The target is the Aphanomyces protein Aste57867_15408.

Target sequence: MIAHRIVRSTRLHLAGVQARATPGPSPVFEALWTRMSPHVMGKPCFGVCSDFKDGSFTYLVAIEVEEGSVLPEADWVTMAIPEHDFAVFDHKGDFTTIGETWEAIMQAKDLARDFSIPSIEKYEAGLTCDGGLAIWVATKTVQ

Starting minibinder sequence: MTKAERKERNGIKMLIVALIVKYRVLAQESPGASQDELLRRLRPIARRRFRRAFPALGEAEFEEMWRELERRIRQ

This is the structural model for those sequences.
């Protein structure tokens, strides 16, 4: 089992741009991150995976915003991530290798993931990646 | 193109995006600095990240990435 910790998150209110994507290298990710590049400087930002269906998922590149705030562009969307228990996996290496950490998570057979909650790549210092990078996957509550 | 070559090409594109963001941060921190000065400061950062991310690639591949990065910043 890849090393991780369990963290109870607080609610996040995110906003940004999204598109359908498939696992692996794709120009979709470069396009989304390029579009968001003016907004992902020096403060936390997020890559959010949701709605896994038929081998694809929705990928949102986002920043945290105040609920009800005016968004910078008309086609930005919002997403609320509920308070929940997450398994948090620190990513070692450059962010361009994030797929290796995802692969290790998908091989973690003892991890009871809750796929009703989006999975999150958290970039602590924005896309500069100076402050760290972790993957947060929701876990089912153990009784 | 092979799966490995496609992964590498896409990784380089993503690194360019991250380095453009780093360039913008440097510019905000040094509002009087010229573009040439900012690029001079960025280049060693870019080389370190490139070598970390793509250890099998050499200086020629770094220079190719750097030229594309420079082109995007100067346009």

All structures and changes in binding described here come from computation, not experiment.

## Variant 1: Met14→Asn + Arg24→Leu + Val25→Ala

All three mutations lie in the binder's first helix. Met14 rests against the target's Phe29, Glu30, Trp33 and Phe95. Arg24 hydrogen-bonds to target Ser37 and touches Met41, while Val25 meets Met41 and Thr128.

Computed binding drops sharply, and the model finds no reliable placement for the binder. Putting a short polar side chain among three aromatic rings is a plausible cause, but the three effects cannot be separated.

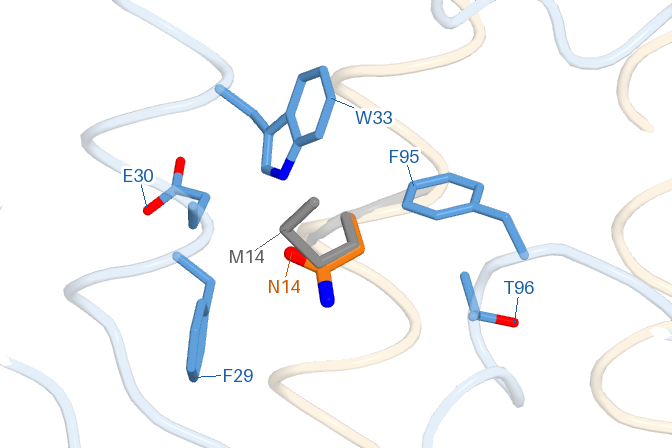
Met14→Asn, laid onto the parent's pose near Phe29, Trp33 and Phe95, with the old side chain gray, the new one orange and target residues blue. Throughout, dashed lines are the polar contacts of just the one model drawn; only those that persist from model to model count as bonds in the text.

## Variant 2: Val17→Ile

One helical turn beyond Met14, the binder's Val17 leans on target Trp33. The variant is a poorer predicted binder. Isoleucine keeps that contact and reaches the target's Glu30 and Thr34, but Met14 loses target Phe29. The extra carbon may disturb its neighbor's fit.

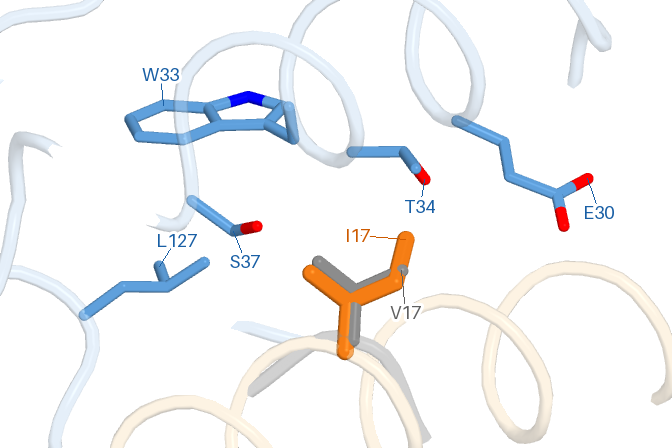
Val17→Ile beside target Glu30, Trp33 and Thr34.

## Variant 3: Ala18→Pro

Ala18, midway along the first helix, sits against the target's Phe95 and Leu127. With proline, the design is far less likely to bind, by the model, and has no dependable pose. Proline lacks the amide hydrogen needed for helical hydrogen bonding, so it probably distorts the helix where it meets the target.

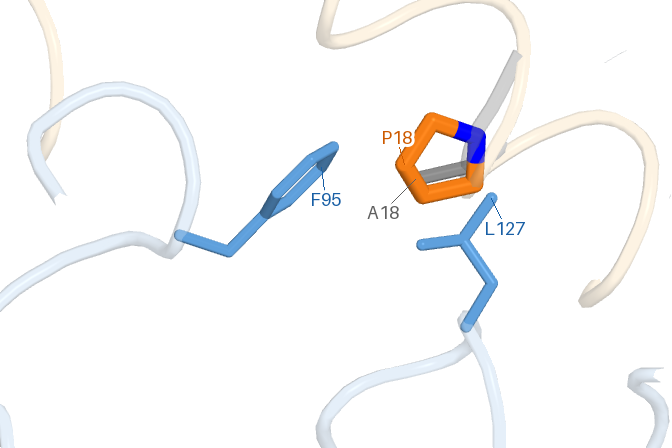
Ala18→Pro, laid onto the parent's pose beside target Phe95 and Leu127.

## Variant 4: Val21→Tyr

The binder's Val21 nestles among target Ser37, Val40, Met41 and Leu127. Tyrosine here is predicted to be severely damaging, and the complex can no longer be modelled with confidence. A largely nonpolar hollow that suits valine probably has no room for a phenol ring.

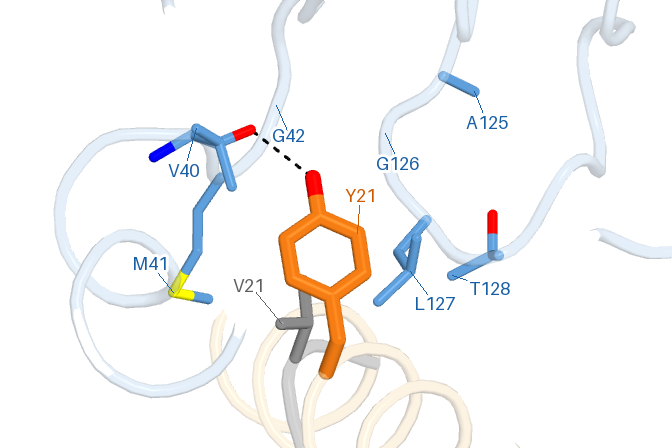
Val21→Tyr among target Val40, Met41 and Leu127.

## Variant 5: Gly11→Asn + Val21→Phe

Gly11 of the first helix only grazes target Thr96, while Val21 occupies the hollow beside Val40, Met41 and Leu127. The pair scores far below the parent sequence, with no clear binding arrangement. Phenylalanine's similar result suggests that tyrosine's bulk matters more than its hydroxyl, although Asn11 may contribute here.

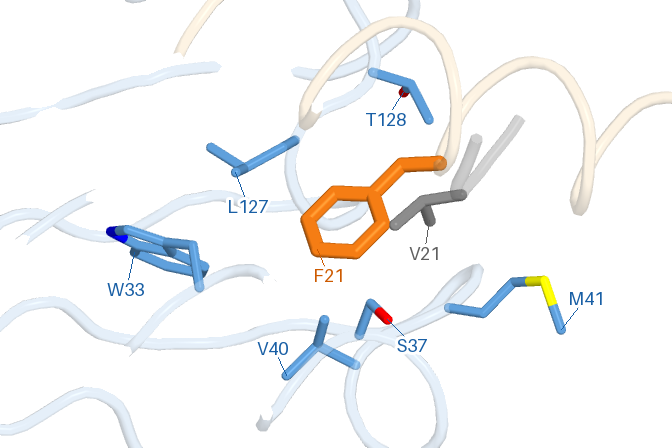
Val21→Phe near target Ser37, Val40, Met41 and Leu127.

## Variant 6: Val17→Arg + Arg49→Asn + Arg72→His

Each helix receives a mutation. Val17 touches target Trp33. Arg49, in the second helix, forms a salt bridge with target Asp94 and a hydrogen bond to the Thr128 backbone. Arg72, in the third, pairs with target Glu30.

Predicted binding falls steeply, leaving the pose uncertain. The variant removes two salt-bridging arginines and puts a long charged side chain at a hydrophobic contact, and any of these changes could be responsible.

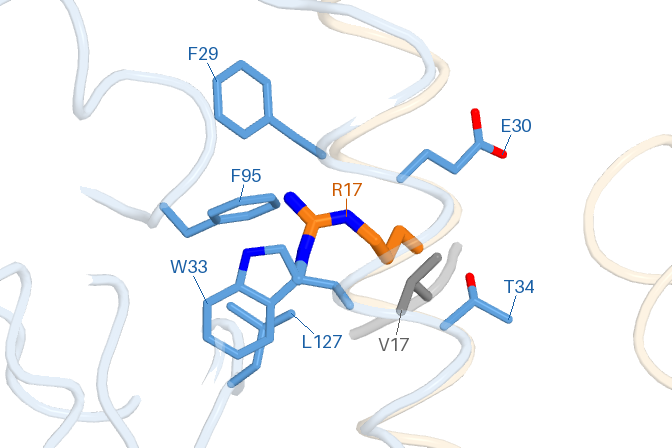
Val17→Arg near target Glu30, Trp33 and Leu127.

## Variant 7: Lys7→Asn + Lys13→Pro

Early in the first helix, Lys7 touches target Pro25 and Lys13 touches target Glu30. The mutations are predicted to be tolerated, with no real gain, and are not kept. Asn7 makes no persistent contact, whereas Pro13 still meets Glu30. Neither lysine seems essential, though the contacts do not explain why this helix accepts proline at 13 and not at 18.

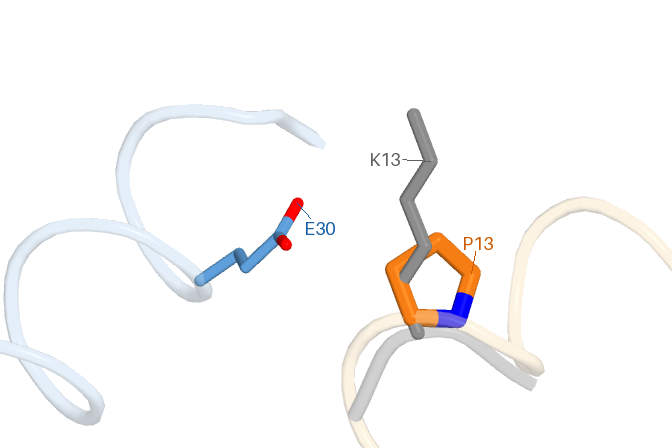
Lys13→Pro beside target Glu30.

## Variant 8: Asn10→Trp + Val25→Phe

These positions lie toward opposite ends of the first helix's binding face, Asn10 against target Pro25 and Val25 against Met41 and Thr128. Computed binding goes up, and this variant becomes the parent sequence.

Trp10 spreads over the target's Pro25, Ser26, Pro27 and Glu30. Phe25 keeps valine's partners and adds Gly42, while binder Arg49 loses its hydrogen bond to the Thr128 backbone. Broader surface coverage may explain the gain, but neither ring can be credited alone.

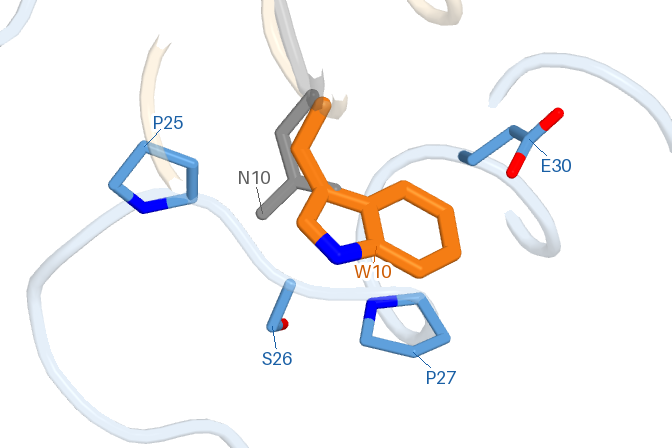
Asn10→Trp beside target Pro25, Ser26, Pro27 and Glu30.

## Variant 9: Val17→Ile

In the new parent sequence, Val17 still rests on target Trp33. This time isoleucine leaves predicted binding essentially unchanged, and valine stays. Ile17 adds a contact with target Glu30 just as binder Trp10 loses its own, so the two may compete for space. In neither background does the larger side chain offer an advantage.

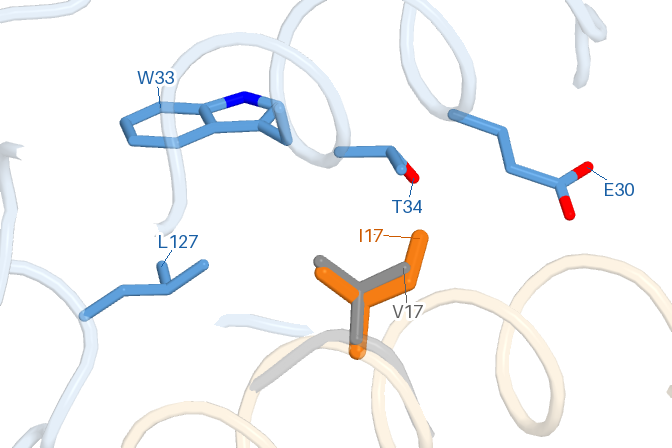
Val17→Ile in the new background, near target Glu30 and Trp33.

## Variant 10: Arg24→Tyr

The binder's Arg24 donates a hydrogen bond to target Ser37 and lies along Met41. Tyrosine makes a much poorer predicted binder, with no trustworthy pose. The site may need arginine's flexible reach and charged tip. That would also fit the result of variant 1, which includes leucine here.

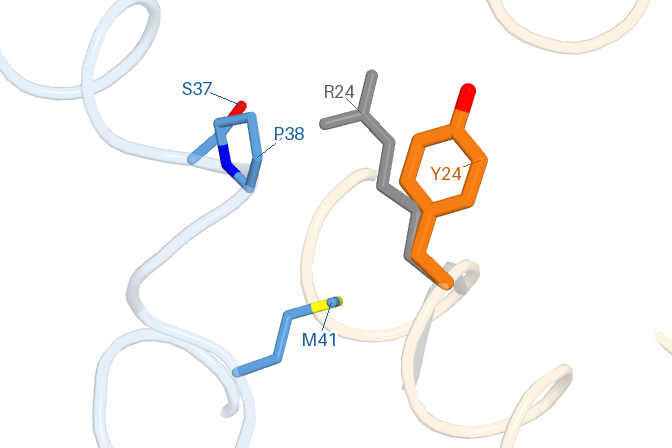
Arg24→Tyr, laid onto the parent's pose near target Ser37, Pro38 and Met41.

## Variant 11: Gly11→Ala + Val21→Ile + Gln28→Asn

Gly11 and Gln28, both in the first helix, lightly brush target Thr96 and Met41, respectively. Val21 now contacts target Thr128 as well as Ser37, Val40, Met41 and Leu127.

Conservative as the mutations look, the variant scores far below the parent sequence and finds no settled position on the target. Even one added carbon may overfill the site around position 21, though the other mutations prevent a firm conclusion.

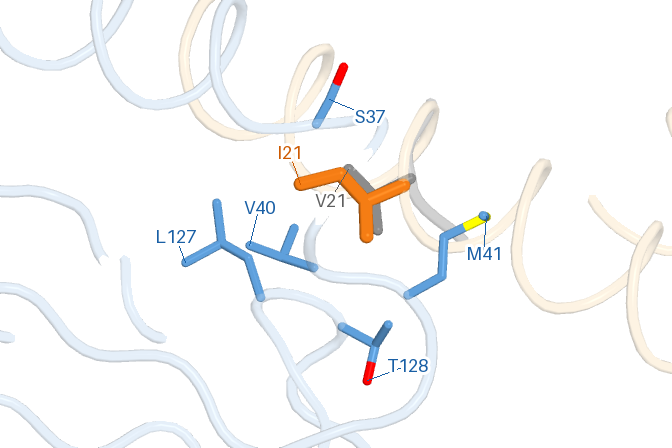
Val21→Ile among target Ser37, Val40, Met41, Leu127 and Thr128.

## Variant 12: Lys7→Trp + Val21→Glu

The binder's Lys7 touches target Pro25, and Val21 fills its usual hollow. By the model, this variant is much less likely to bind.

Trp7 meets target Gly24 and Pro25. Glu21 hydrogen-bonds to Ser37 and the backbones of Gly42 and Leu127, but gives up valine's packing with Val40, Met41 and Thr128. Binder Trp10 shifts its contacts, and Arg24 loses its bond to Ser37. The new hydrogen bonds probably cannot repay the cost of burying a charge, although Trp7 may share the blame.

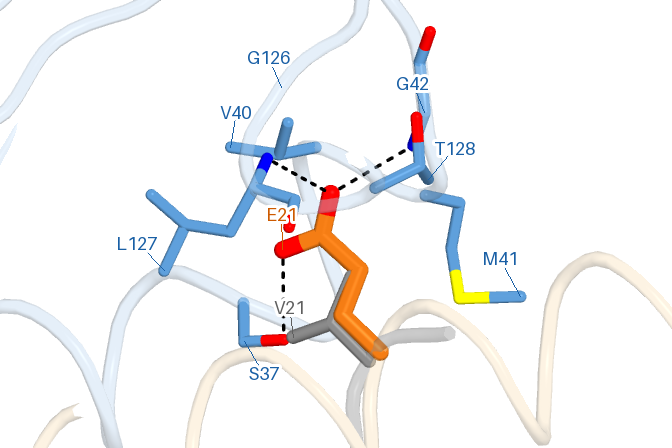
Val21→Glu near target Ser37, Gly42 and Leu127.

## Variant 13: Arg9→Ala + Trp10→His + Arg49→Tyr

Arg9 has no lasting contact with the target, while its neighbor Trp10 covers Pro25, Ser26, Pro27 and Glu30. On the second helix, Arg49 pairs with target Asp94 and touches Cys129. The combination is predicted to be advantageous and becomes the parent sequence.

Ala9 stays clear of the target, His10 settles against Pro25 and Phe29, and Tyr49 lies against Cys129 and Asp130, hydrogen-bonding to the latter. Elsewhere, binder Lys7 gains a salt bridge to Glu103, Val17 reaches Leu127 and Arg24 reaches Pro38. Lost are the binder's Lys22 salt bridge to Asp130, its Arg24 bond to Ser37 and its Val21 contact with Thr128. The binder appears to reseat slightly, and no single mutation can claim the gain.

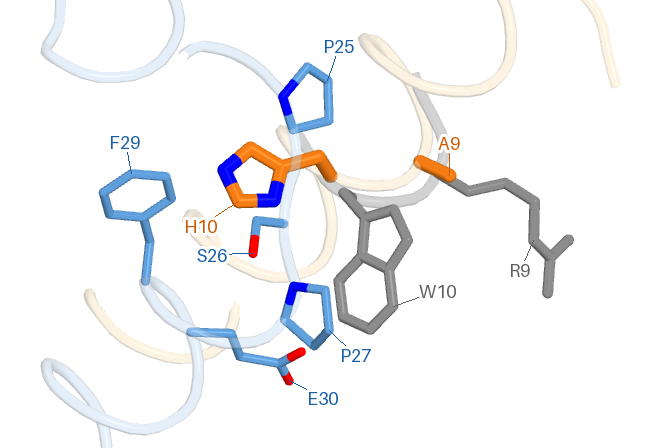
Trp10→His and Arg9→Ala, with target Pro25, Ser26, Pro27, Phe29 and Glu30.

## Variant 14: His10→Tyr

The binder's His10 sits against target Pro25 and Phe29. Changing it to tyrosine sends computed binding down sharply. Tyr10 keeps both partners and adds Ser26, so the contacts do not explain the loss. Size alone is an unlikely answer, since an earlier parent sequence accommodates tryptophan here.

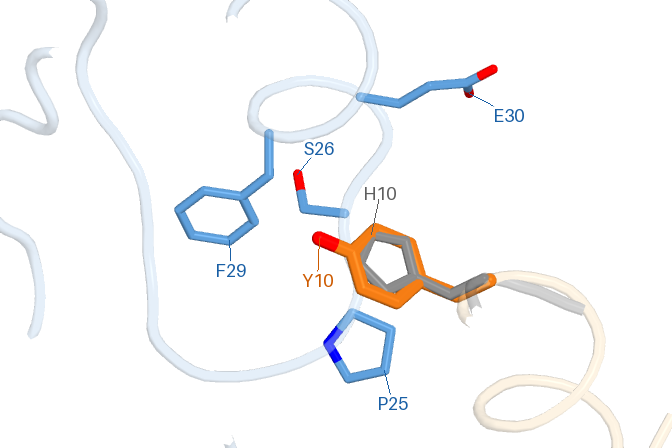
His10→Tyr beside target Pro25, Ser26 and Phe29.

## Variant 15: Phe25→Glu

At this stage, the binder's Phe25 touches only target Met41. The glutamate variant is a better predicted binder and becomes the parent sequence.

Glu25 merely skims Met41 and Gly42, and binder Gln28 loosens its contact with Met41. Arg24, however, regains its hydrogen bond to target Ser37 and fits closely against Ser37 and Met41. The benefit therefore seems indirect: removing the ring may let the arginine settle into place.

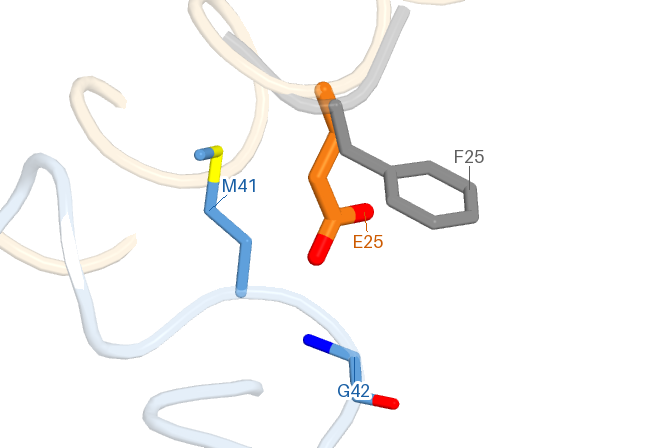
Phe25→Glu beside target Met41 and Gly42.

## Variant 16: Gln28→His

Gln28, late in the first helix, makes only glancing contact with target Met41. The variant scores about level with the parent sequence and is not retained. His28 has no regular partner on the target, and binder Arg24 loses its packing against Ser37 while keeping the hydrogen bond. Position 28 appears peripheral.

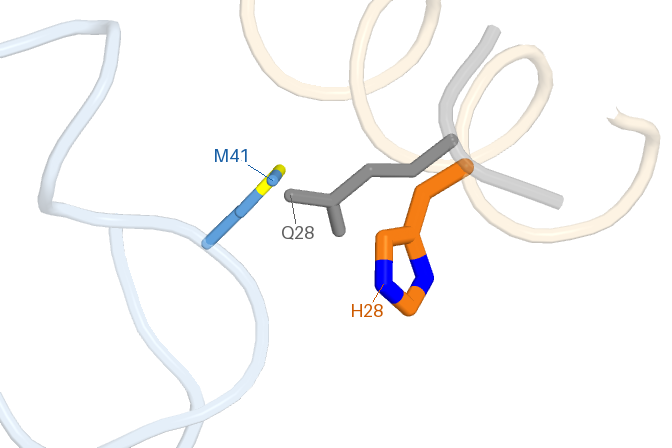
Gln28→His near target Met41.

## Variant 17: Gly11→Asp

The binder's Gly11 lies just within reach of target Thr96. Aspartate is predicted to be neutral, so glycine remains. Asp11 rests against Thr96, and binder Lys7 gains a hydrogen bond to that residue's backbone, without evident benefit. The room for a side chain here supports the inference that position 21 causes the losses in variants 5 and 11.

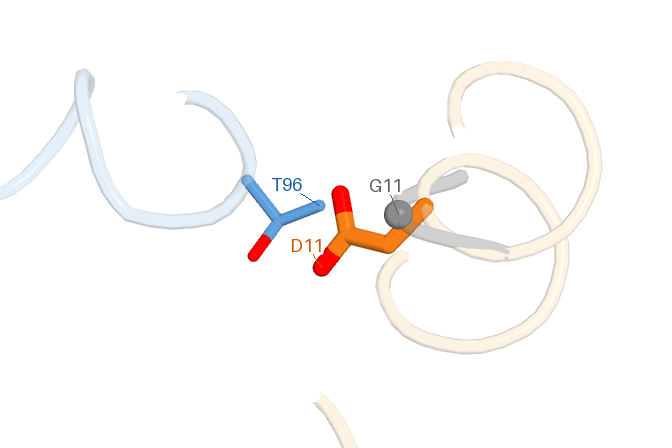
Gly11→Asp beside target Thr96.

## Variant 18: His10→Asn + Ile20→Gln

In the first helix, His10 contacts target Pro25 and Phe29, while Ile20 just brushes Ser37. Computed binding goes down, and the parent sequence stands. Asn10 keeps Pro25 but loses Phe29, Gln20 makes no consistent contact, and binder Arg72 loses a hydrogen bond to target Thr34. Losing histidine's ring is a plausible cause, but its effect is not isolated.

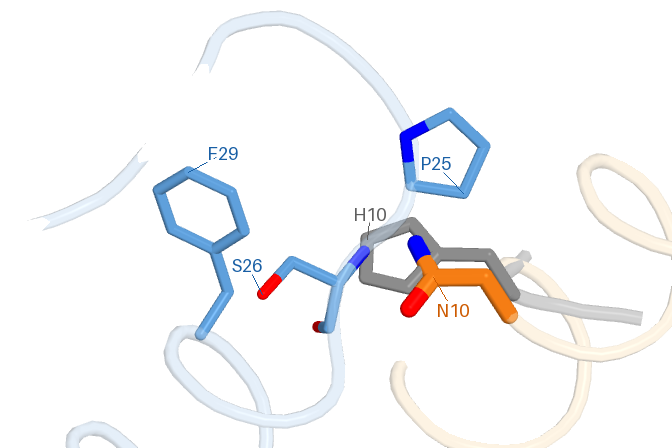
His10→Asn near target Pro25, Ser26 and Phe29.

## What the target favors

The best design is variant 15, a far better predicted binder than the starting sequence, with a confidently modelled interface. Its net mutations are Arg9→Ala + Asn10→His + Val25→Glu + Arg49→Tyr.

Final sequence: MTKAERKEAHGIKMLIVALIVKYRELAQESPGASQDELLRRLRPIARRYFRRAFPALGEAEFEEMWRELERRIRQ

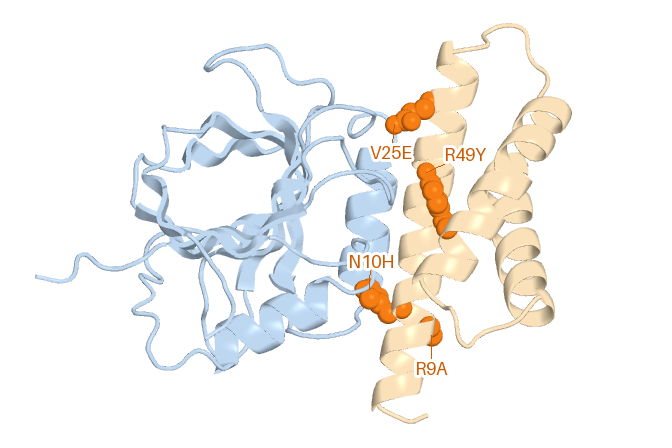
The whole final complex, with the target pale blue, the binder pale orange and side chains that differ from the start as orange spheres.

The predictions favor a binder helix with a closely fitted hydrophobic face. Met14 lies against the target's Phe29, Trp33 and Phe95, Val17 against Trp33 and Leu127, and Ala18 against Phe95 and Leu127. Val21 fills the hollow formed by target Ser37, Val40, Met41 and Leu127. Compact nonpolar side chains suit positions 17, 18 and 21, and every variant that replaces Val21 scores far lower.

Around this core, the model favors polar side chains. On the binder, it prefers histidine at 10, against target Pro25 and Phe29, arginine at 24, bonded to Ser37, and glutamate over phenylalanine at 25. The other helices add Tyr49 and Arg52, which engage target Cys129 and Asp130, and Arg72, which binds Glu30 and Thr34, though none of these three is tested alone. Binder positions 7, 11, 13 and 28 allow some variation.

The predictions argue against proline at 18, tyrosine at 10 or 24, and added bulk or, probably, charge at 21. They also give little reason to pursue extra contacts for their own sake, since several variants gain them without any rise in computed binding.